# Side-chain substitutions in a minibinder for UPF0336 protein NVS88_16435

A phenylalanine on one strand of the target meets the binder in two ways, offering its backbone for hydrogen bonding and its ring for packing. The target is UPF0336 protein NVS88_16435 from Mycobacteriales, and the design is a 68-residue minibinder.

Target sequence: MVGTHYRVDDYYEVGREKVREYARAVKDTHPAHHDEVAAKDLGYDGLIAPLTFISIVGMLAQRRLFEDKAAGLDLRHVMQTDQRLVFHRPVEVGDRLVCDVYIDSVRQMAGADIIVTKNIVRDQDEELVLTTYTTLIYRADIDVEGIG

Starting binder: SLPLFIPGATVVLRRPDGTTQPPGRIPRTPDEPDDDPDRPLLRRSPVPDLDDVEVRMTGEFPLADAYR

This is the structural model for those sequences.
């Protein structure tokens, strides 16, 4: 399991309106997320995403892990407890992002697996944008009310 | 659908030199009141200054909810 790799074959394009919707939903009023003139005045080429926005790209790639029947992980038994994002640059509207997900570690404790995934996110030029570490707890007695 | 995020998560930003910014939190809902002075809503997230800024989010949620 450790070192297993998953990837979505397509890119995620960072949409202007998705970024603005997300910023409003989390009540982030920073002008760089809403107004291109303001973003350019701060030195960016256009809108940038709030820091927490990028989790969607990792979630799309991580879905491949739960679709892999050889891994045998039932999503209904999984809790996410921690995520660490290391940015090499801001995520920008118009980015076309590809994410590689790796099983970084697995540790067993008291009937649970503690799984850390590592996400490497690159842009259309194959340049690193961010690295993410996500901590998941897998335990058979966790049962989320069905996957909807 | 809504963008994926960790509702209610505590967010801490740390720079490579070890300095941190005060914790904030992600709202659980759009209407959540800002009633915790020790962890205010993260209303104005810091913009990364491009020097390997680390964001850490802590909180527990069922992962299946992210895919609804």
């Amino acid at each position: 399991m450790v070192g297993t790799h998953y990837r979505v074959d397509d890119y995620y394009e960072v949409g202007r309106e998705k970024v603005r919707e997300y910023a409003r939903a989390v009540k982030d009023t920073h002008p760089a997320h809403h107004d291109e003139v303001a973003a350019k005045d701060l030195g960016y080429d256009g809108l940038i995403a709030p820091l927490t926005f990028i989790s969607i790209v990792g979630m799309l790639a991580q879905r491949r892990l739960f679709e892999d029947k050889a891994a045998g992980l039932d999503l209904r038994h999984v809790m996410q407890t921690d995520q660490r994002l290391v940015f090499h640059r801001p995520v920008e509207v118009g980015d076309r992002l590809v994410c590689d997900v790796y099983i970084d570690s697995v540790r067993q404790m008291a009937g649970a697996d503690i799984i850390v995934t590592k996400n490497i996110v690159r842009d259309q030029d194959e340049e690193l944008v961010l690295t993410t570490y996500t901590t998941l707890i897998y335990r058979a007695d966790i049962d989320v009310e069905g996957i909807g | 659908s809504l963008p994926l995020f960790i509702p209610g998560a505590t967010v801490v930003l740390r720079r490579p030199d070890g300095t941190t910014q005060p914790p904030g939190r992600i709202p659980r809902t759009p209407d959540e009141p800002d009633d915790d002075p020790d962890r205010p809503l993260l209303r104005r997230s810091p913009v990364p200054d491009l020097d390997d800024v680390e964001v850490r989010m802590t909180g527990e949620f069922p992962l299946a909810d992210a895919y609804r």

That phenylalanine is target F87. The binder's fourth strand pairs with its strand, while binder loops and a short helix reach the surrounding surface. All structures and outcomes here are computed from models of the interface, and none is measured. Each round alters the parent, meaning the best design so far.

## Round 1: L4K

L4K weakens the modelled interaction and is dropped. This loop leucine rests against the target's helical residues I56 and M59, whereas the lysine variant cannot be placed reliably. A charge probably suits that nonpolar patch poorly.

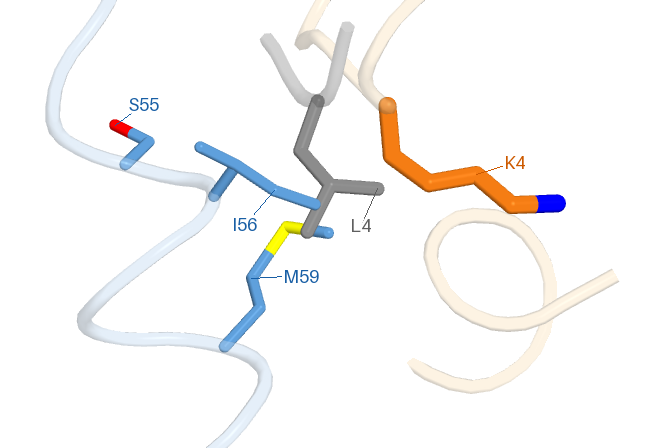
L4K beside target S55, I56 and M59, with the old side chain gray, the new one orange and target residues blue. The close-ups each come from a single predicted structure, whose polar contacts are dashed; the discussion ignores those that don't recur across predictions.

## Round 2: S1Q

With S1Q, the modelled interaction is about the same, so the parent stays. The terminal serine only grazes target K18, and glutamine finds no lasting partner.

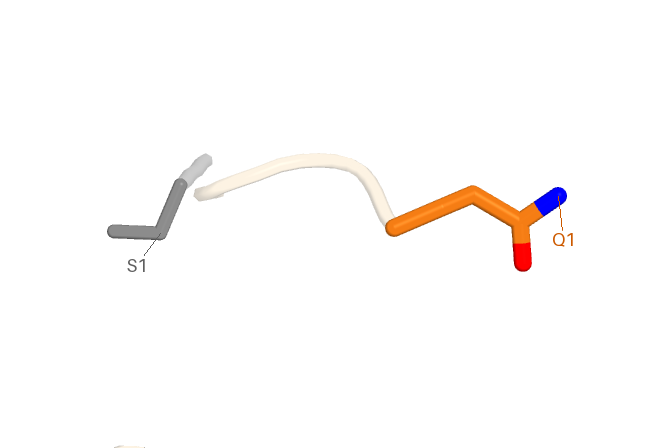
S1Q, with the old binder laid onto the new pose and no target residue near enough to draw.

## Round 3: G59S

G59S makes no appreciable difference to the modelled interaction and is not kept. Both loop residues hydrogen-bond to target T81 backbone to backbone, a link that needs no particular side chain.

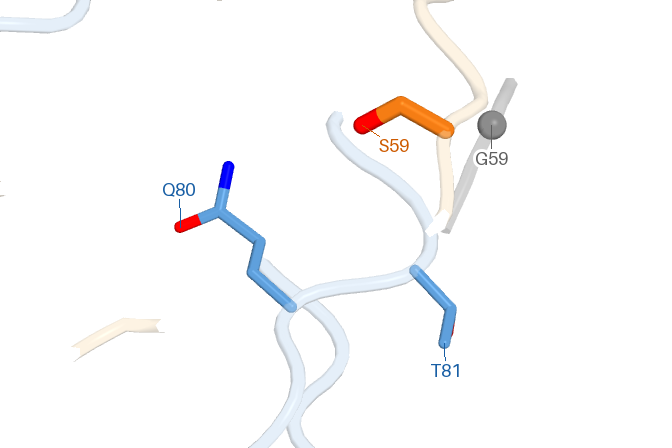
G59S beside target Q80 and T81.

## Round 4: L42R and V55W

Together, L42R and V55W make the modelled interaction much weaker, and both are discarded. In the parent, loop residue L42 skims target V26, K27 and D28, while strand residue V55 nestles against target L51, L85 and F87. The variant has no dependable pose. Tryptophan may be too bulky for that cluster, but the arginine could also contribute.

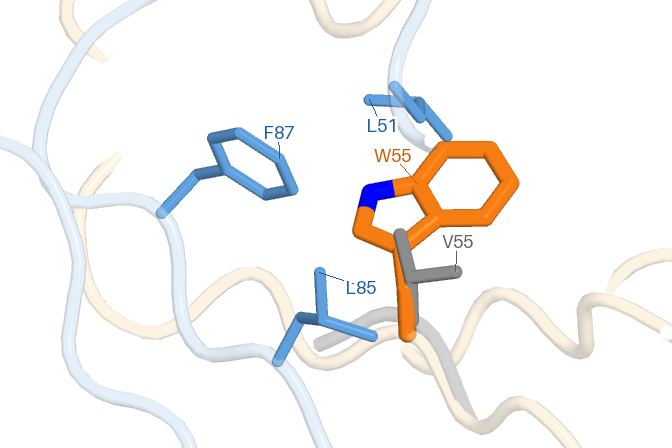
V55W among target L51, L85 and F87.

## Round 5: V55E and F61N

The modelled interaction weakens sharply with V55E and F61N, so the parent stands. Binder F61 normally lies against target Q80 and pairs with its backbone, but this variant's placement is uncertain. Burying a carboxylate in valine's hydrophobic site is plausibly costly, as is losing the aromatic ring, and the effects cannot be separated.

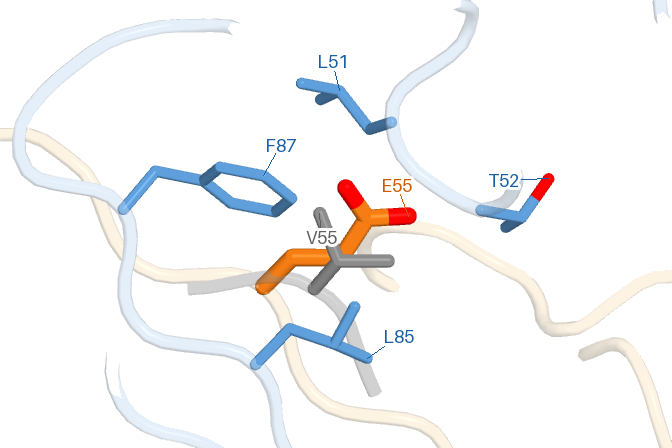
V55E among target L51, T52, L85 and F87.

## Round 6: Y67L

Y67L leaves the modelled interaction roughly level and is not adopted. From the binder's helix, tyrosine contacts target M59, R63 and L75 and hydrogen-bonds to the backbones of the first two. Leucine retains only the packing with M59 and R63, suggesting that those hydrogen bonds add little or that shifts elsewhere compensate.

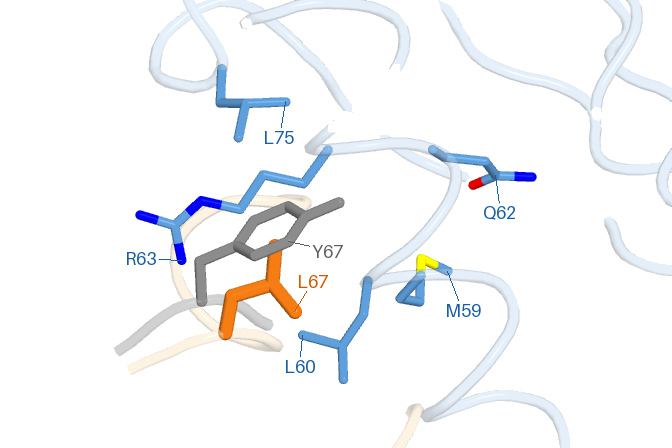
Y67L near target M59, R63 and L75.

## Round 7: A66F

After A66F, the modelled interaction holds steady, and the parent is retained. Alanine and phenylalanine both touch target M59 from the binder's helix, so the larger side chain reaches no additional partner.

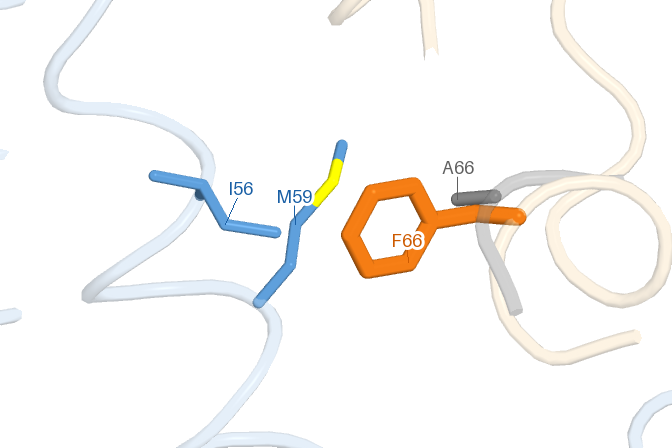
A66F beside target I56 and M59.

## Round 8: P46V

P46V strengthens the modelled interaction and enters the parent. Proline only brushes target L51, whereas valine settles against target H30, H33 and I48. Neighboring binder V47 gives up its contacts with target H30, Y44 and I48, and new contacts form with target K27 and H88. Removing proline's backbone constraint may let the loop seat itself better, with V46 taking over from V47.

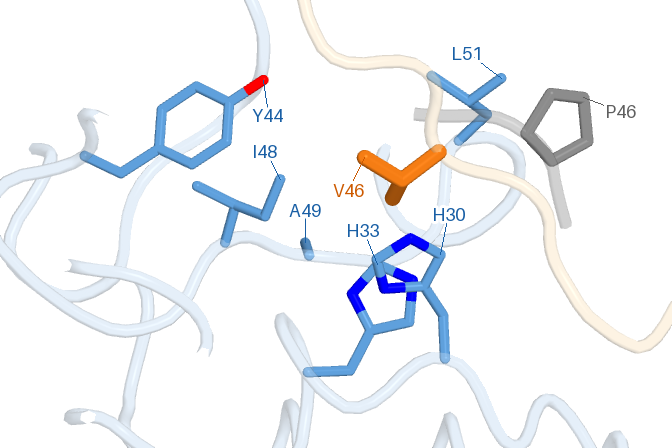
P46V near target H30, H33, Y44, I48 and L51.

## Round 9: I26S and M57N

Combining I26S with M57N gives a far weaker modelled interaction, and neither is kept. Both of the parent's strand residues touch target T52, with I26 also reaching target V26 and M57 reaching target Q83 and L85. No reliable pose emerges for the variant. Shorter, polar side chains probably fail to cover this surface, though neither substitution is tested alone.

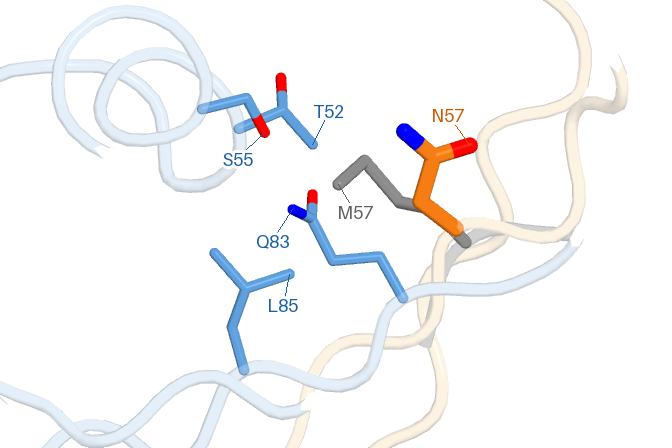
M57N among target T52, S55, Q83 and L85.

## Round 10: V53A

The modelled interaction is essentially unchanged by V53A, so valine stays. Either strand residue engages target F87 through a backbone hydrogen bond, which survives the trimming of the side chain.

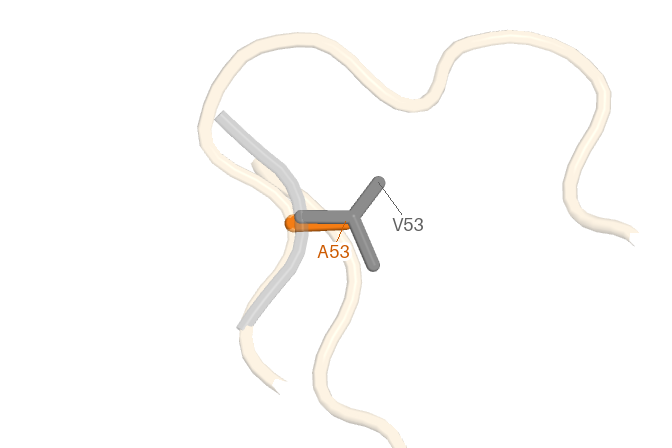
V53A, with no target residue near enough to draw.

## Round 11: V55A

V55A yields a weaker modelled interaction and is set aside. Alanine keeps the backbone pairing and contact with target L85 but no longer reaches target L51 or F87. Unlike in the previous round, removing two methyl groups costs packing against the target, which likely explains the difference.

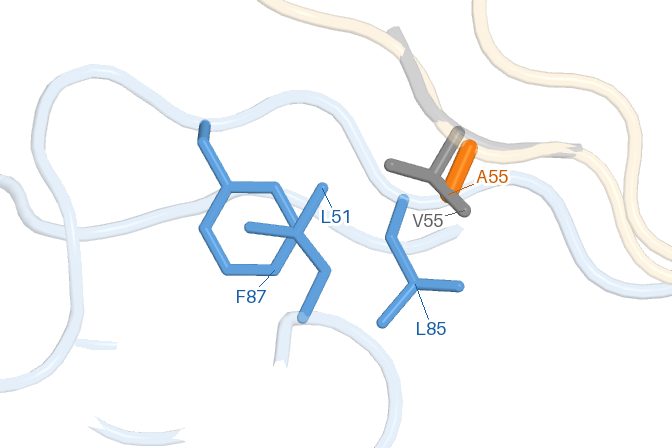
V55A among target L51, L85 and F87.

## Round 12: L4M and I6L

L4M and I6L together leave the modelled interaction much as it was, and the parent stays. By now binder L4 only grazes target Y22 and I56, and methionine merely brushes target A25. At binder position 6, both isoleucine and leucine skim target Q80 and Q83. Both loop positions remain nonpolar and loosely engaged.

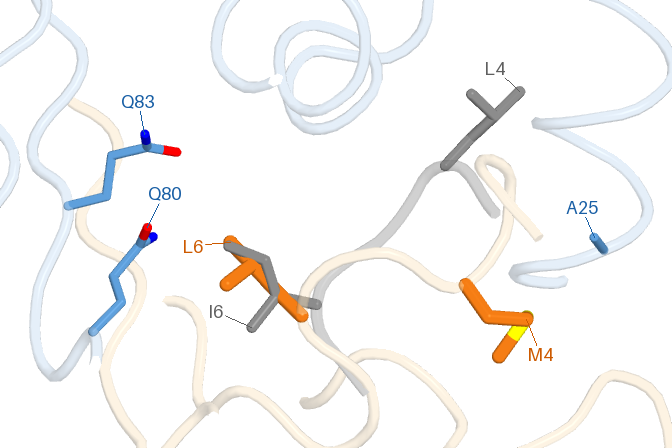
L4M and I6L near target A25, Q80 and Q83, with the old binder laid onto the new pose.

## Round 13: I6F

The modelled interaction gets stronger with I6F, which joins P46V in the parent. Where isoleucine makes only glancing contact, phenylalanine lies along target Q80, T81, D82 and Q83. A flat ring can cover backbone and the carbon portions of polar side chains, and it apparently has the reach that isoleucine and leucine lack.

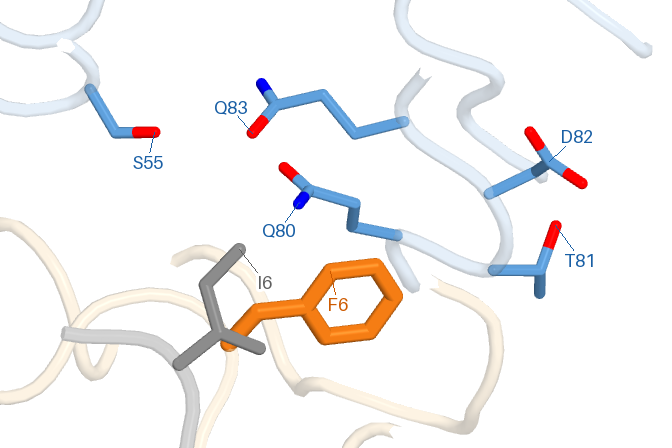
I6F beside target S55, Q80, T81, D82 and Q83.

## Round 14: V53T

V53T has no clear effect on the modelled interaction and is not carried forward. Threonine preserves the backbone bond to target F87, as alanine does, again suggesting that this position works through its main chain.

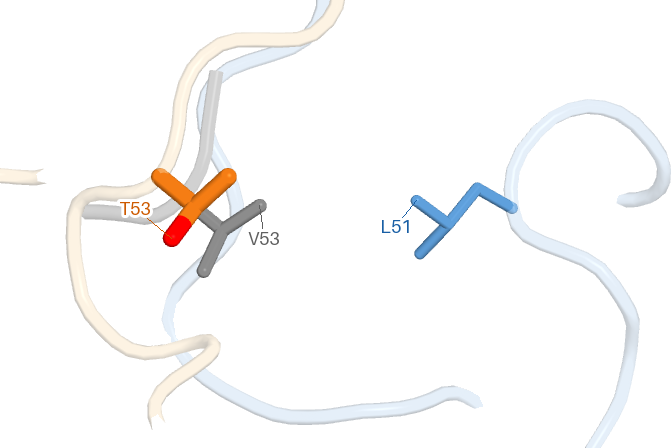
V53T near target L51.

## Round 15: P3K

With P3K, the modelled interaction stays level and the parent is unchanged. The loop proline has only marginal contact with target Y22 and M59, and lysine just grazes Y22, so little packing is at stake.

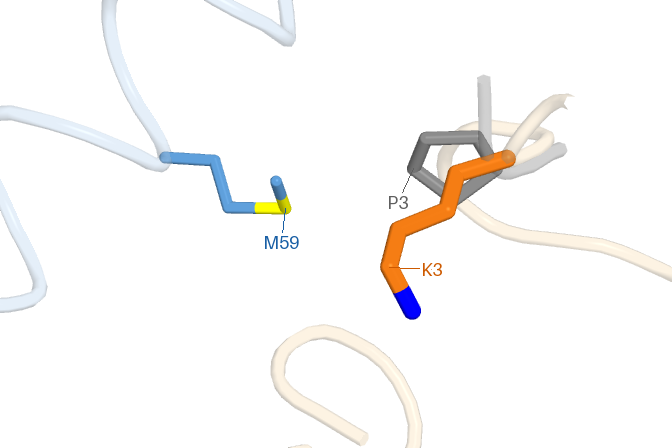
P3K near target M59.

## Round 16: E60T

E60T produces a comparable modelled interaction and is not retained. Both loop residues lean on target M79, a contact that does not appear to need the negative charge.

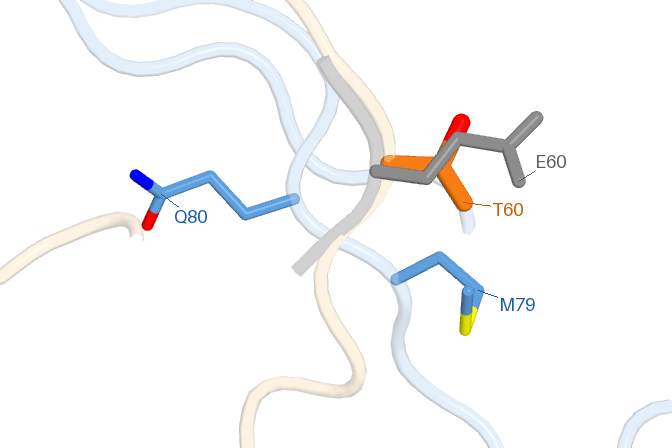
E60T beside target M79 and Q80.

## Round 17: L2S

The modelled interaction is about as strong after L2S, and leucine stays. Serine loses the leucine's packing against target Y22 and finds no stable replacement, which suggests that this contact near the chain end is dispensable.

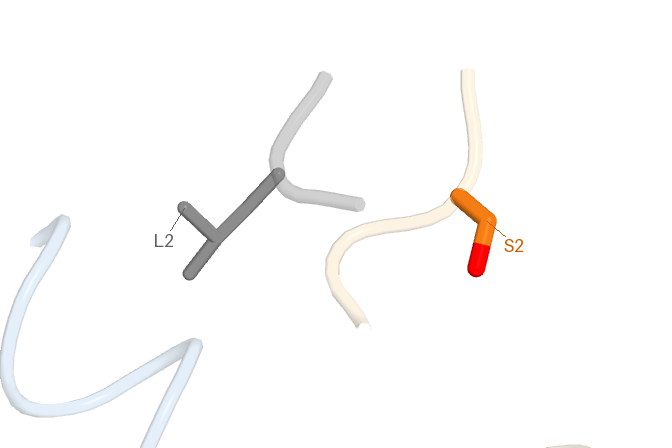
L2S, with the old binder laid onto the new pose and no target residue near enough to draw.

## Round 18: F5A and Q21E

F5A and Q21E jointly strengthen the modelled interaction, and both are kept. The parent's F5 contacts target Y22, S55, I56 and M59, whereas alanine sits against target T52. Binder position 21, also in a loop, has no persistent target contact before or after. Elsewhere, binder L63 gains contact with target Q80, while backbone hydrogen bonds to target D28 and T29 disappear. These contacts do not readily explain the gain, and neither substitution can be credited alone.

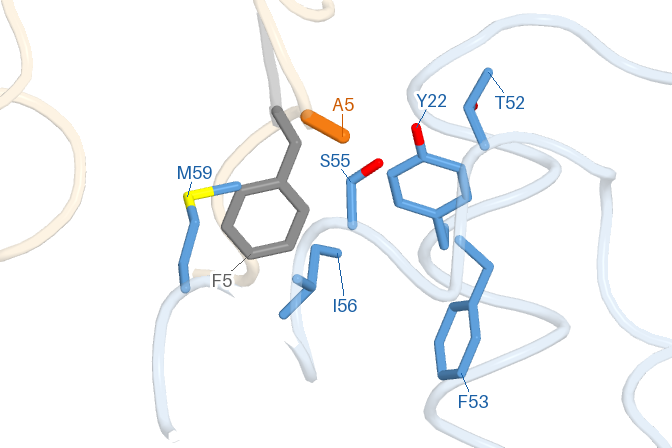
F5A near target Y22, T52, S55, I56 and M59.

## The design with F5A, I6F, Q21E and P46V

The best design overall carries these four substitutions. Its modelled interaction is far stronger than the starting binder's, and its interface is predicted with confidence.

Final binder: SLPLAFPGATVVLRRPDGTTEPPGRIPRTPDEPDDDPDRPLLRRSVVPDLDDVEVRMTGEFPLADAYR

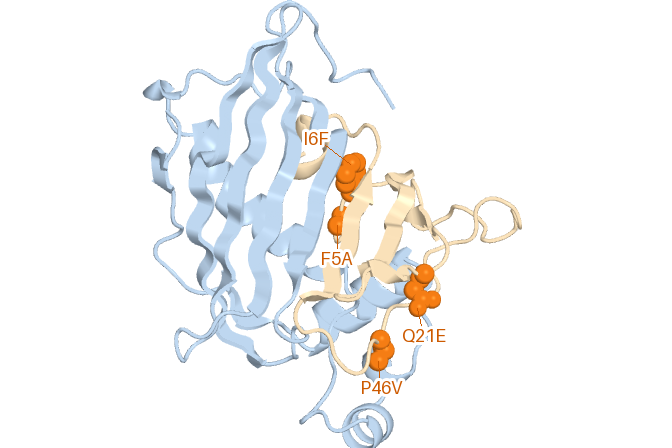
The whole final complex, with the target pale blue, the binder pale orange and side chains that differ from the start as orange spheres.

## What this target wants from a binder

The predictions favor a binder that pairs its backbone with the target strand from V78 to F87 and covers the adjacent surface with well-fitted nonpolar side chains. Binder position 55 does best with valine against target L51, L85 and F87. Phenylalanine is preferred at binder position 6, over target Q80 to Q83, and valine at position 46, against target H30 and I48. Binder I26 and M57 are worth keeping near target T52, and A5 with E21 is favored, although each pair is tested only jointly.

The final model also places binder L63 in a largely hydrophobic site, with salt bridges from binder E54 and R56 to target R84 and D82, respectively. No round tests these. Binder positions 1, 2, 3, 53, 59, 60, 66 and 67 tolerate the substitutions tried, without benefit.

The predictions disfavor lysine at binder position 4 and alanine at 55. On the less direct evidence of paired substitutions, they also argue against great bulk or charge at 55 and against small polar residues at 26 and 57.